How does a binder grip a mostly helical surface where acidic side chains sit beside nonpolar ones? Covering the nonpolar groups can pay, but covering a charge without offering it a partner has a cost. That is the problem posed by this site on a lysozyme from Enterobacterales.

Target sequence: MQYEQGVNQLVKVKITQGQFDALVSFAYNLGLRSLSTSTLLQKLNDGNKQGAADQFGRWVNAGGKRLDGLVARRAAEREMFLS

Starting nanobody: QVQLQESGGGLVQAGGSLRLSCAASERFFYLLAMGWFRQGPGKEREFAAAISGTGRNTYYADSVKGRFTISRDNDKNTVYLQMNSLKPDDTAVYYCAAGWKLPNPGGVRPSEVEYWGQGTQVTVSS

In silico complex, binder last:
Amino acid sequence: MQYEQGVNQLVKVKITQGQFDALVSFAYNLGLRSLSTSTLLQKLNDGNKQGAADQFGRWVNAGGKRLDGLVARRAAEREMFLS
Amino acid sequence: QVQLQESGGGLVQAGGSLRLSCAASERFFYLLAMGWFRQGPGKEREFAAAISGTGRNTYYADSVKGRFTISRDNDKNTVYLQMNSLKPDDTAVYYCAAGWKLPNPGGVRPSEVEYWGQGTQVTVSS
């Protein structure tokens, strides 16, 4: 509920259910603040959905290290977003 | 983290059908790639089927193509394996498998699986 409401408030363009679901997962995993300040969100709100999709793969670090688990999760989110 | 619970195994006669279910404890199940592996007596655990989070992509081992169908219900956080035309060689423990990595046409190696179920026995009698 919290993350769904936050994504609804932040996104200013029409999006598909798949795009919504991918963004909710992103916000849950990384925080609504990360989404709110992201280039991903900026591009999405500019109507550039492909440009937004390309941003998922940039969010793969924790504690200064690239984590394979985050790489995989971002790829799954991107695939859902583009579905 | 992600917990997987299989059900639907049992004893069935050759030529029969069986449907396995696997329930997942994951809020974001719709992103989670799901699959089934099996381990026959004295054999290594082998890939049987996989399905992408969206359900758009499915992959099968050659030994089960045309007989097994993987599907998912994202509202119930459940993946299914419909097994038709069963043979004694299909006798195995069937394991539900899950991960965030997208499956590919070559299938999924056991080392690529992030989460395993406890397994359910399928026995096909002649």

Numbering runs sequentially along each chain, without an antibody scheme. All structures and binding effects here come from calculation rather than experiment.

The binder's CDR1 loop presents Arg27, Phe28, Tyr30 and Leu31, CDR2 adds Thr54 and Arg56, and CDR3 supplies Trp100 and Leu102. Each round alters the best design so far, and its swaps are carried forward only if predicted binding improves.

Does Arg56Tyr + Leu102Ala undermine what the starting design does well?

Prediction: No, it keeps pace. Binder Arg56 originally rests against target Ser83, and binder Leu102 against target Glu79. The variant has no reliable modelled pose, so contacts cannot explain the tie. Neither swap is kept.

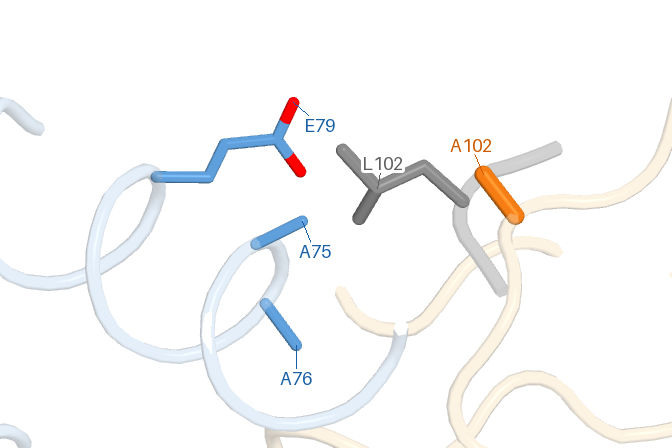
Leu102Ala near target Ala75, Ala76 and Glu79, with the old side chain gray, the new one orange and target residues blue. Here and below, any dashes link polar atoms that lie close in one sampled model; the text goes by what most predictions agree on, which may be fewer bonds.

Is Leu31Gly worth making?

Prediction: Probably not; binding is expected to fall. The binder's leucine lies against target Ala76, Glu77 and Met80. The variant's placement is uncertain, but glycine has no side chain and presumably leaves that surface uncovered.

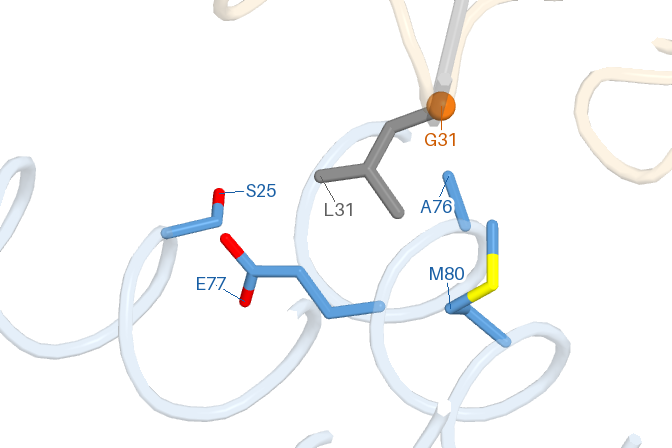
Leu31Gly laid onto the earlier pose, near target Ala76, Glu77 and Met80.

With Thr54Ile, does binding drop?

Prediction: Yes, it drops. Binder Thr54 touches target Met80, and no dependable pose emerges with isoleucine. A greasier side chain might seem to suit methionine, but the added bulk or missing hydroxyl may matter more with target Glu79 next door.

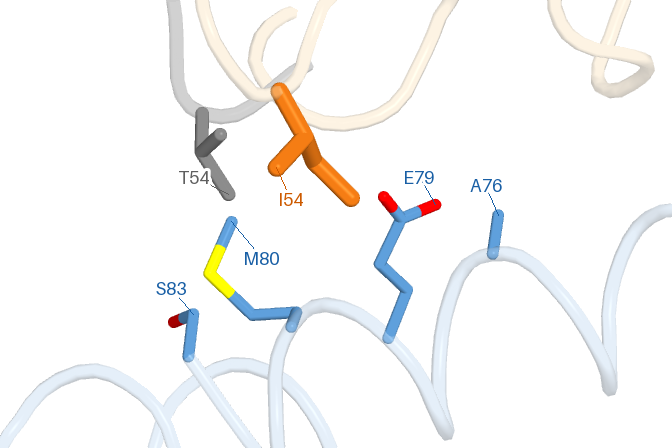
Thr54Ile near target Glu79, Met80 and Ser83.

Does Lys101Arg make this a better binder?

Prediction: No, it is about the same. The binder's lysine only grazes target Ala72, while arginine settles against it. The charge is unchanged and the extra contact apparently adds little, so lysine stays.

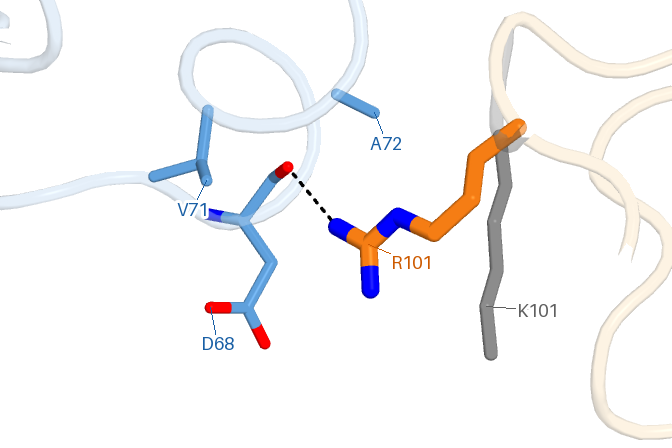
Lys101Arg near target Asp68, Val71 and Ala72.

Would Phe28Tyr + Tyr30Arg give the target a stronger partner?

Prediction: No, a weaker one. Binder Phe28 sits on target Val24, Ser25 and Tyr28. Binder Tyr30 lies against target Asp21 and Met80 and hydrogen-bonds to the Asp21 backbone. Both swaps add polarity, but the new arrangement is unresolved and neither can be blamed individually.

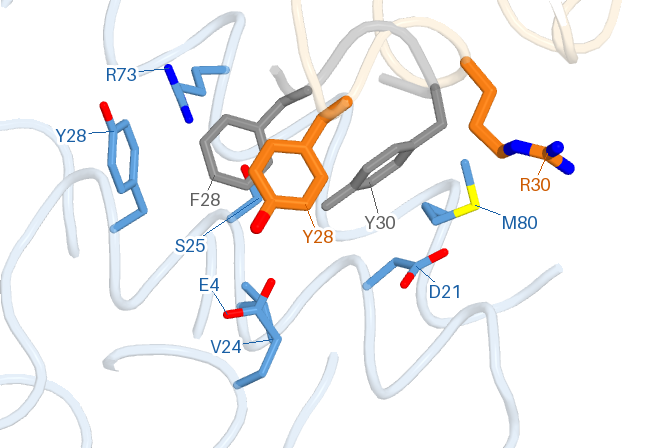
Phe28Tyr + Tyr30Arg near target Asp21, Val24, Ser25, Tyr28 and Met80.

Is Phe28Leu + Leu102Ile a favourable change?

Prediction: No, it is unfavourable. The binder gives up its flat ring against target Val24, Ser25 and Tyr28, and changes the branching of its side chain against target Glu79. Both positions stay hydrophobic, which suggests that shape matters, though there is no trustworthy pose to confirm it.

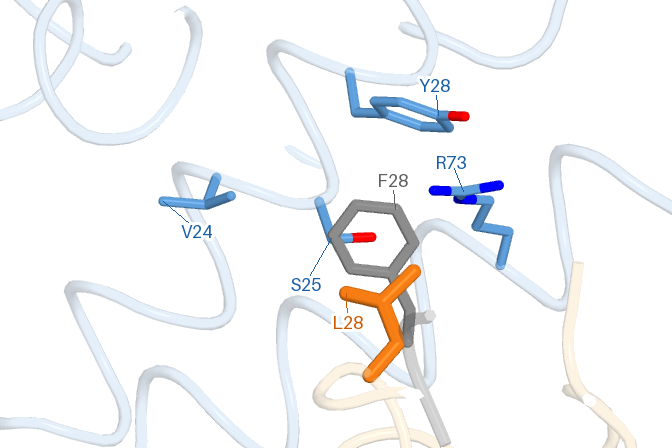
Phe28Leu near target Val24, Ser25 and Tyr28.

Does Leu31Arg undermine the best design so far?

Prediction: Yes, it weakens binding. Target Glu77 might seem to invite a positive charge, but binder Leu31 also covers target Ala76 and Met80. The variant cannot be placed with confidence. Since glycine also loses ground, this spot probably prefers a medium-sized nonpolar group.

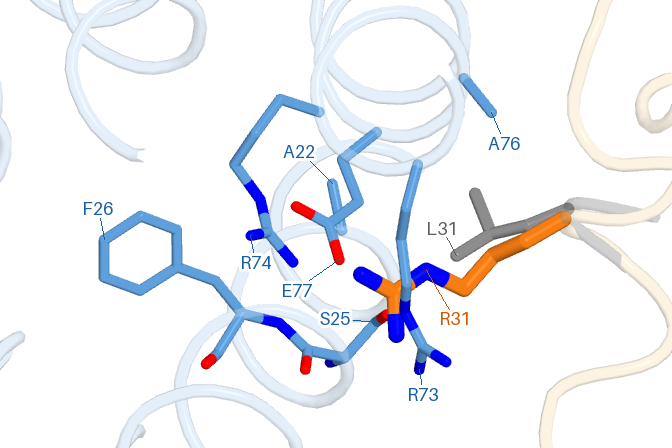
Leu31Arg laid onto the earlier pose, near target Arg73, Ala76 and Glu77.

What about Tyr30Arg + Asn57Ser: is it worth it?

Prediction: Probably, yes; a large gain in binding is expected. Binder Arg30 forms a salt bridge with target Asp21, replacing tyrosine's backbone hydrogen bond and packing. Binder Asn57 only brushes target Glu79, and serine makes no lasting contact. Elsewhere, binder Thr54, Trp100 and Leu102 gain contact with target Glu79, Ala76 and Ala75 respectively, while binder Leu31 leaves Ala76.

The charge pair is the likeliest cause, although neither swap is tested alone. The result also casts suspicion on Phe28Tyr in the earlier pairing with Tyr30Arg. Both Arg30 and Ser57 are carried forward.

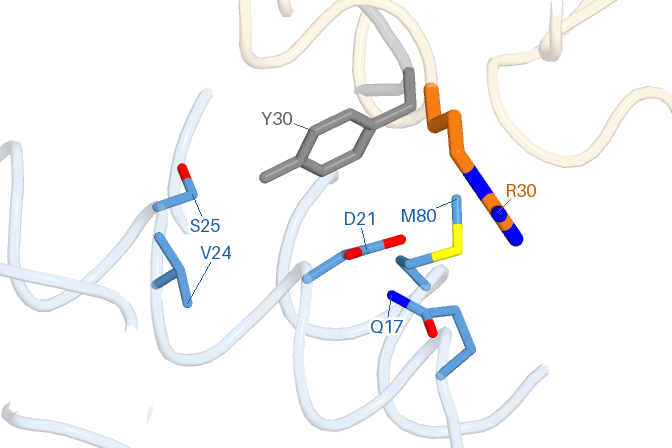
Tyr30Arg near target Asp21, Val24 and Met80.

Does binding drop with Arg27Asp + Leu102Glu?

Prediction: Yes, steeply. Binder Arg27 forms a salt bridge with target Glu4 and leans on target Tyr28, while binder Leu102 covers target Ala75, Ala76 and Glu79. No convincing pose is found, but each swap puts an acid where it would face another acid, so repulsion is plausible.

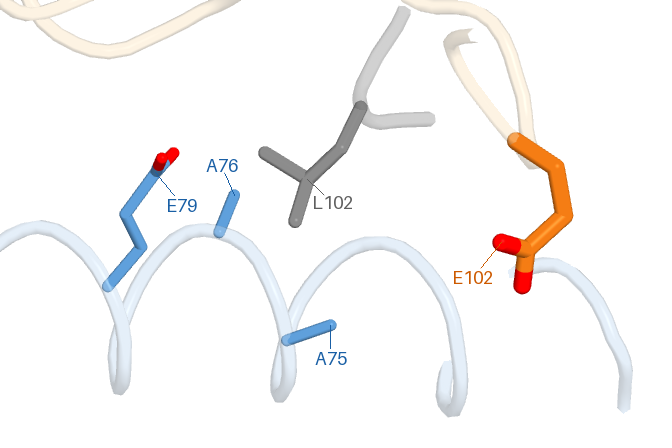
Leu102Glu laid onto the earlier pose, near target Ala75, Ala76 and Glu79.

Does Thr54Ser make a better binder?

Prediction: Yes, it does. The binder's threonine simply rests against target Glu79 and Met80. Serine keeps the Met80 contact and hydrogen-bonds to Glu79, with a backbone hydrogen bond as well. Binder Ser52 now bonds to Glu79 too. Removing a methyl group probably lets the loop's polar groups line up with the glutamate. Ser54 joins the best design so far.

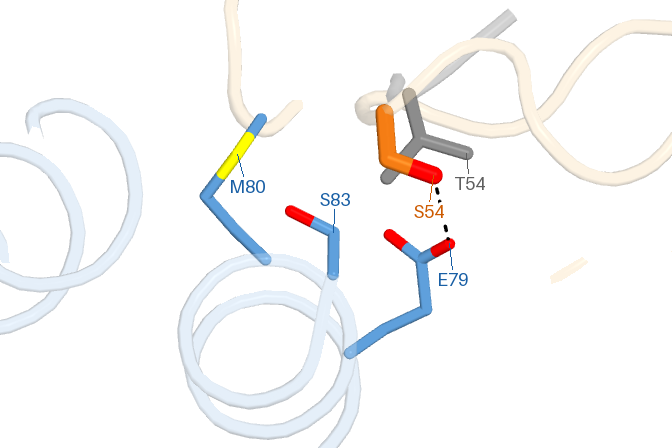
Thr54Ser near target Glu79, Met80 and Ser83.

Would Ser54Asn offer the target a stronger partner?

Prediction: No, a much weaker one. Asparagine holds no stable contact, and the hydrogen bonds from binder positions 52 and 54 to target Glu79 disappear. Binder Arg56 leaves target Ser83, and binder Trp100 cedes target Ala76 to binder Leu31. Polarity alone seems insufficient here; the amide may be too large.

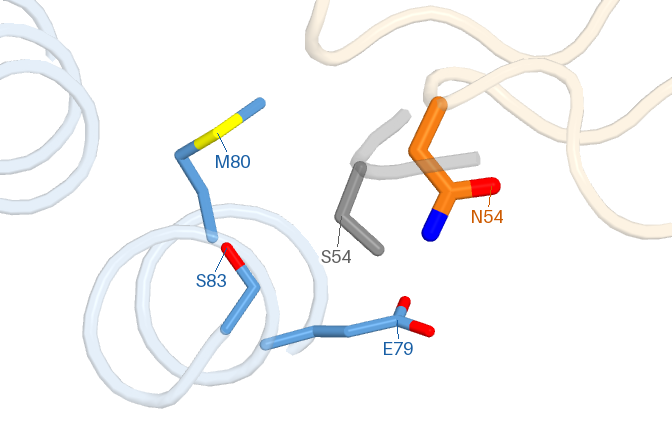
Ser54Asn near target Glu79, Met80 and Ser83.

Does Arg56Gly + Trp100Phe count as favourable?

Prediction: No, it is strongly unfavourable. Binder Arg56 touches target Ser83, and binder Trp100 spreads across target Ala72, Arg73 and Ala76. Both replacements are smaller and probably cover less of the target, but the pose is doubtful and their effects cannot be separated.

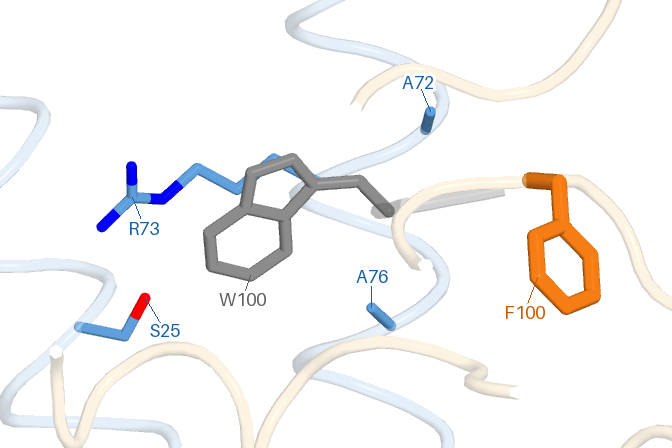
Trp100Phe laid onto the earlier pose, near target Ala72, Arg73 and Ala76.

Does Phe28Tyr + Leu102Trp undermine the best design so far?

Prediction: Yes, severely. One swap adds a hydroxyl to the binder's ring on target Val24, Ser25 and Tyr28. The other brings a bulky indole to leucine's place on target Ala75 and Glu79. Crowding at either spot is possible, but no firm pose is available to show it.

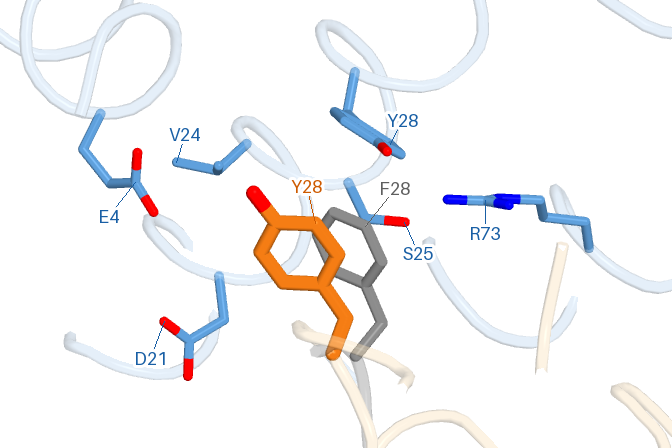
Phe28Tyr near target Val24, Ser25 and Tyr28.

Is Arg30Lys + Ser54Gly worthwhile?

Prediction: Probably not; binding is expected to fall sharply. Binder Lys30 preserves the salt bridge to target Asp21, but binder Gly54 loses the hydrogen bonds to target Glu79 and hardly reaches Met80. The binder also loses Ser52's bond to Glu79, Arg56's contact with target Ser83 and Leu102's with target Ala75. This points toward the missing hydroxyl, without clearing lysine.

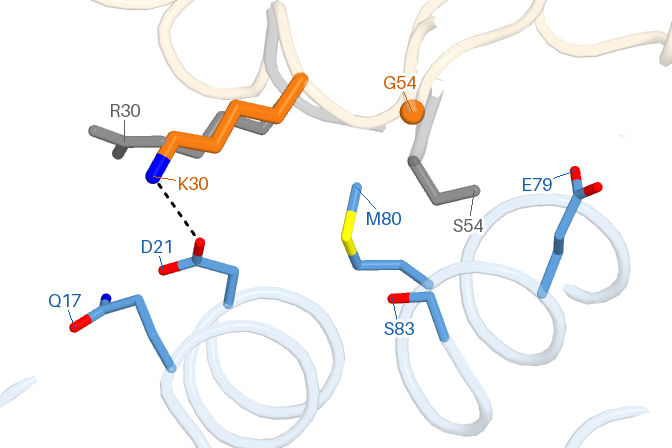
Arg30Lys + Ser54Gly near target Asp21, Glu79 and Met80.

With Phe28Val, does the hold on the target weaken?

Prediction: Yes, greatly. Valine keeps none of the ring's contacts with target Val24, Ser25 and Tyr28, probably because it is too short. Binder Arg27 also leaves target Tyr28, and its new salt bridge with target Asp21 does not make up the loss.

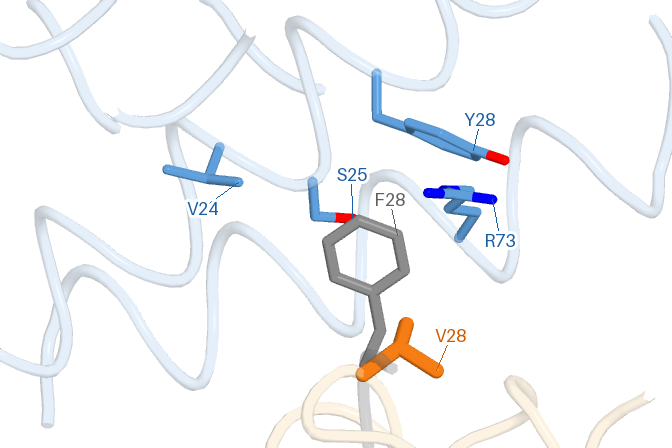
Phe28Val near target Val24, Ser25 and Tyr28.

Does Phe28Ile + Ser52Ala improve the binder?

Prediction: No, it makes a worse one. Binder Ile28 only skims target Ser25 and Arg73, and binder Ala52 cannot supply serine's hydroxyl to target Glu79. Binder Arg27 and Leu31 pick up target Asp21, but Arg27 loses target Tyr28 and binder Ser54 loses target Met80. Either swap could contribute to the decline.

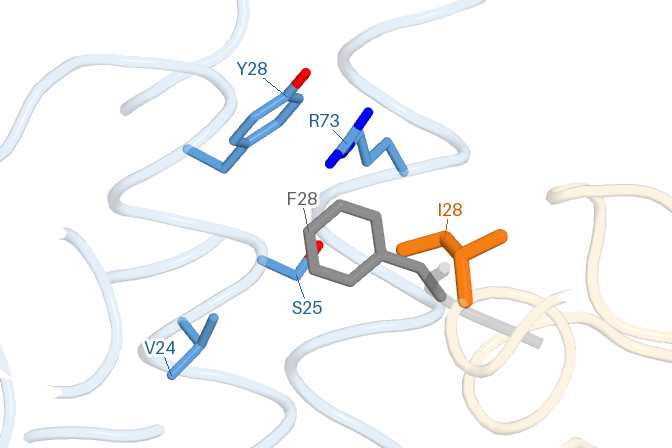
Phe28Ile near target Val24, Ser25, Tyr28 and Arg73.

Would the target find a stronger partner with Phe28Met + Arg30Leu?

Prediction: No, a far weaker one. Flexible binder Met28 finds no settled contact in the ring's place. Uncharged binder Leu30 forfeits the salt bridge and scarcely meets target Asp21 and Met80. Binder Arg27 turns to Asp21, abandoning target Glu4 and Tyr28, so the loop seems to lose several anchors together.

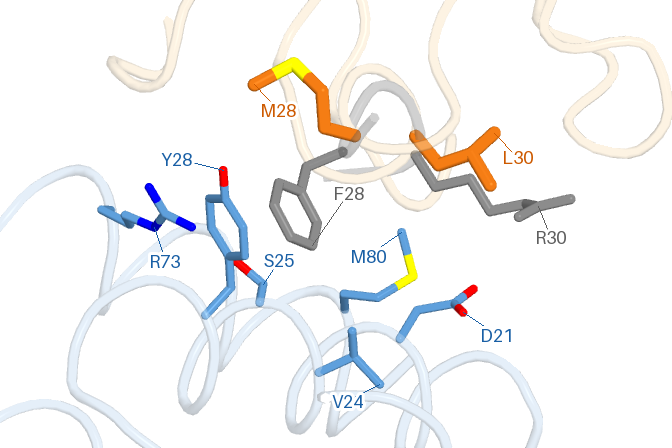
Phe28Met + Arg30Leu near target Asp21, Val24, Tyr28 and Met80.

Is Phe28Leu favourable on its own?

Prediction: No, it is markedly unfavourable. The binder's leucine retains target Ser25 but loses Val24 and Tyr28, and a new contact between binder Leu31 and target Asp21 does not compensate. As with valine, hydrophobicity seems a poor substitute for a broad, flat ring.

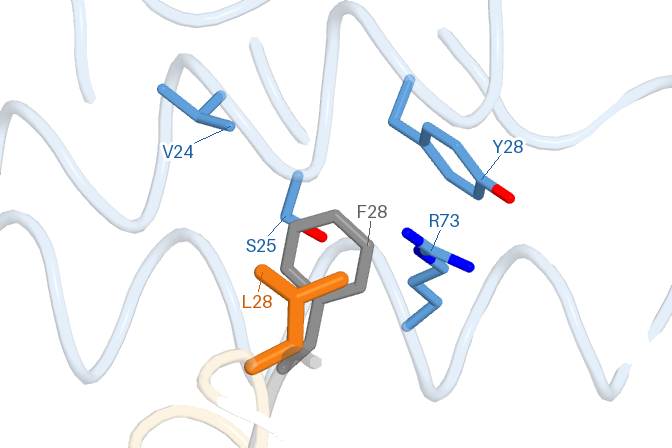
Phe28Leu near target Val24, Ser25, Tyr28 and Arg73.

The best design overall carries Tyr30Arg + Thr54Ser + Asn57Ser. It is predicted to bind far better than the start, through a confidently modelled interface.

Final sequence: QVQLQESGGGLVQAGGSLRLSCAASERFFRLLAMGWFRQGPGKEREFAAAISGSGRSTYYADSVKGRFTISRDNDKNTVYLQMNSLKPDDTAVYYCAAGWKLPNPGGVRPSEVEYWGQGTQVTVSS

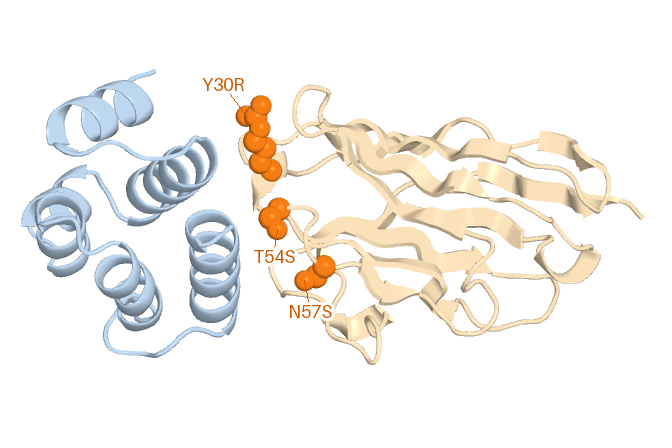
The final complex, with the target pale blue, the binder pale orange and side chains that differ from the start as orange spheres.

What does this target want from a binder? The predictions favour giving its acids partners: binder Arg27 for target Glu4, binder Arg30 for target Asp21, and the small hydroxyls of binder Ser52 and Ser54 for target Glu79. They also favour phenylalanine at binder position 28, across target Val24, Ser25 and Tyr28, and leucine at 31, against target Glu77 and Met80. Binder Trp100 and Leu102 cover the target helix from Ala72 to Glu79, and binder Arg56 meets target Ser83, though these three are only ever swapped alongside other residues. Position 101 accepts lysine or arginine.

The predictions argue against aliphatic replacements for the binder's Phe28, glycine or arginine at 31, and anything bulkier or lacking a hydroxyl at 54. On the weaker evidence of paired swaps, they also discourage tyrosine at 28 and acidic side chains facing the target's own acids.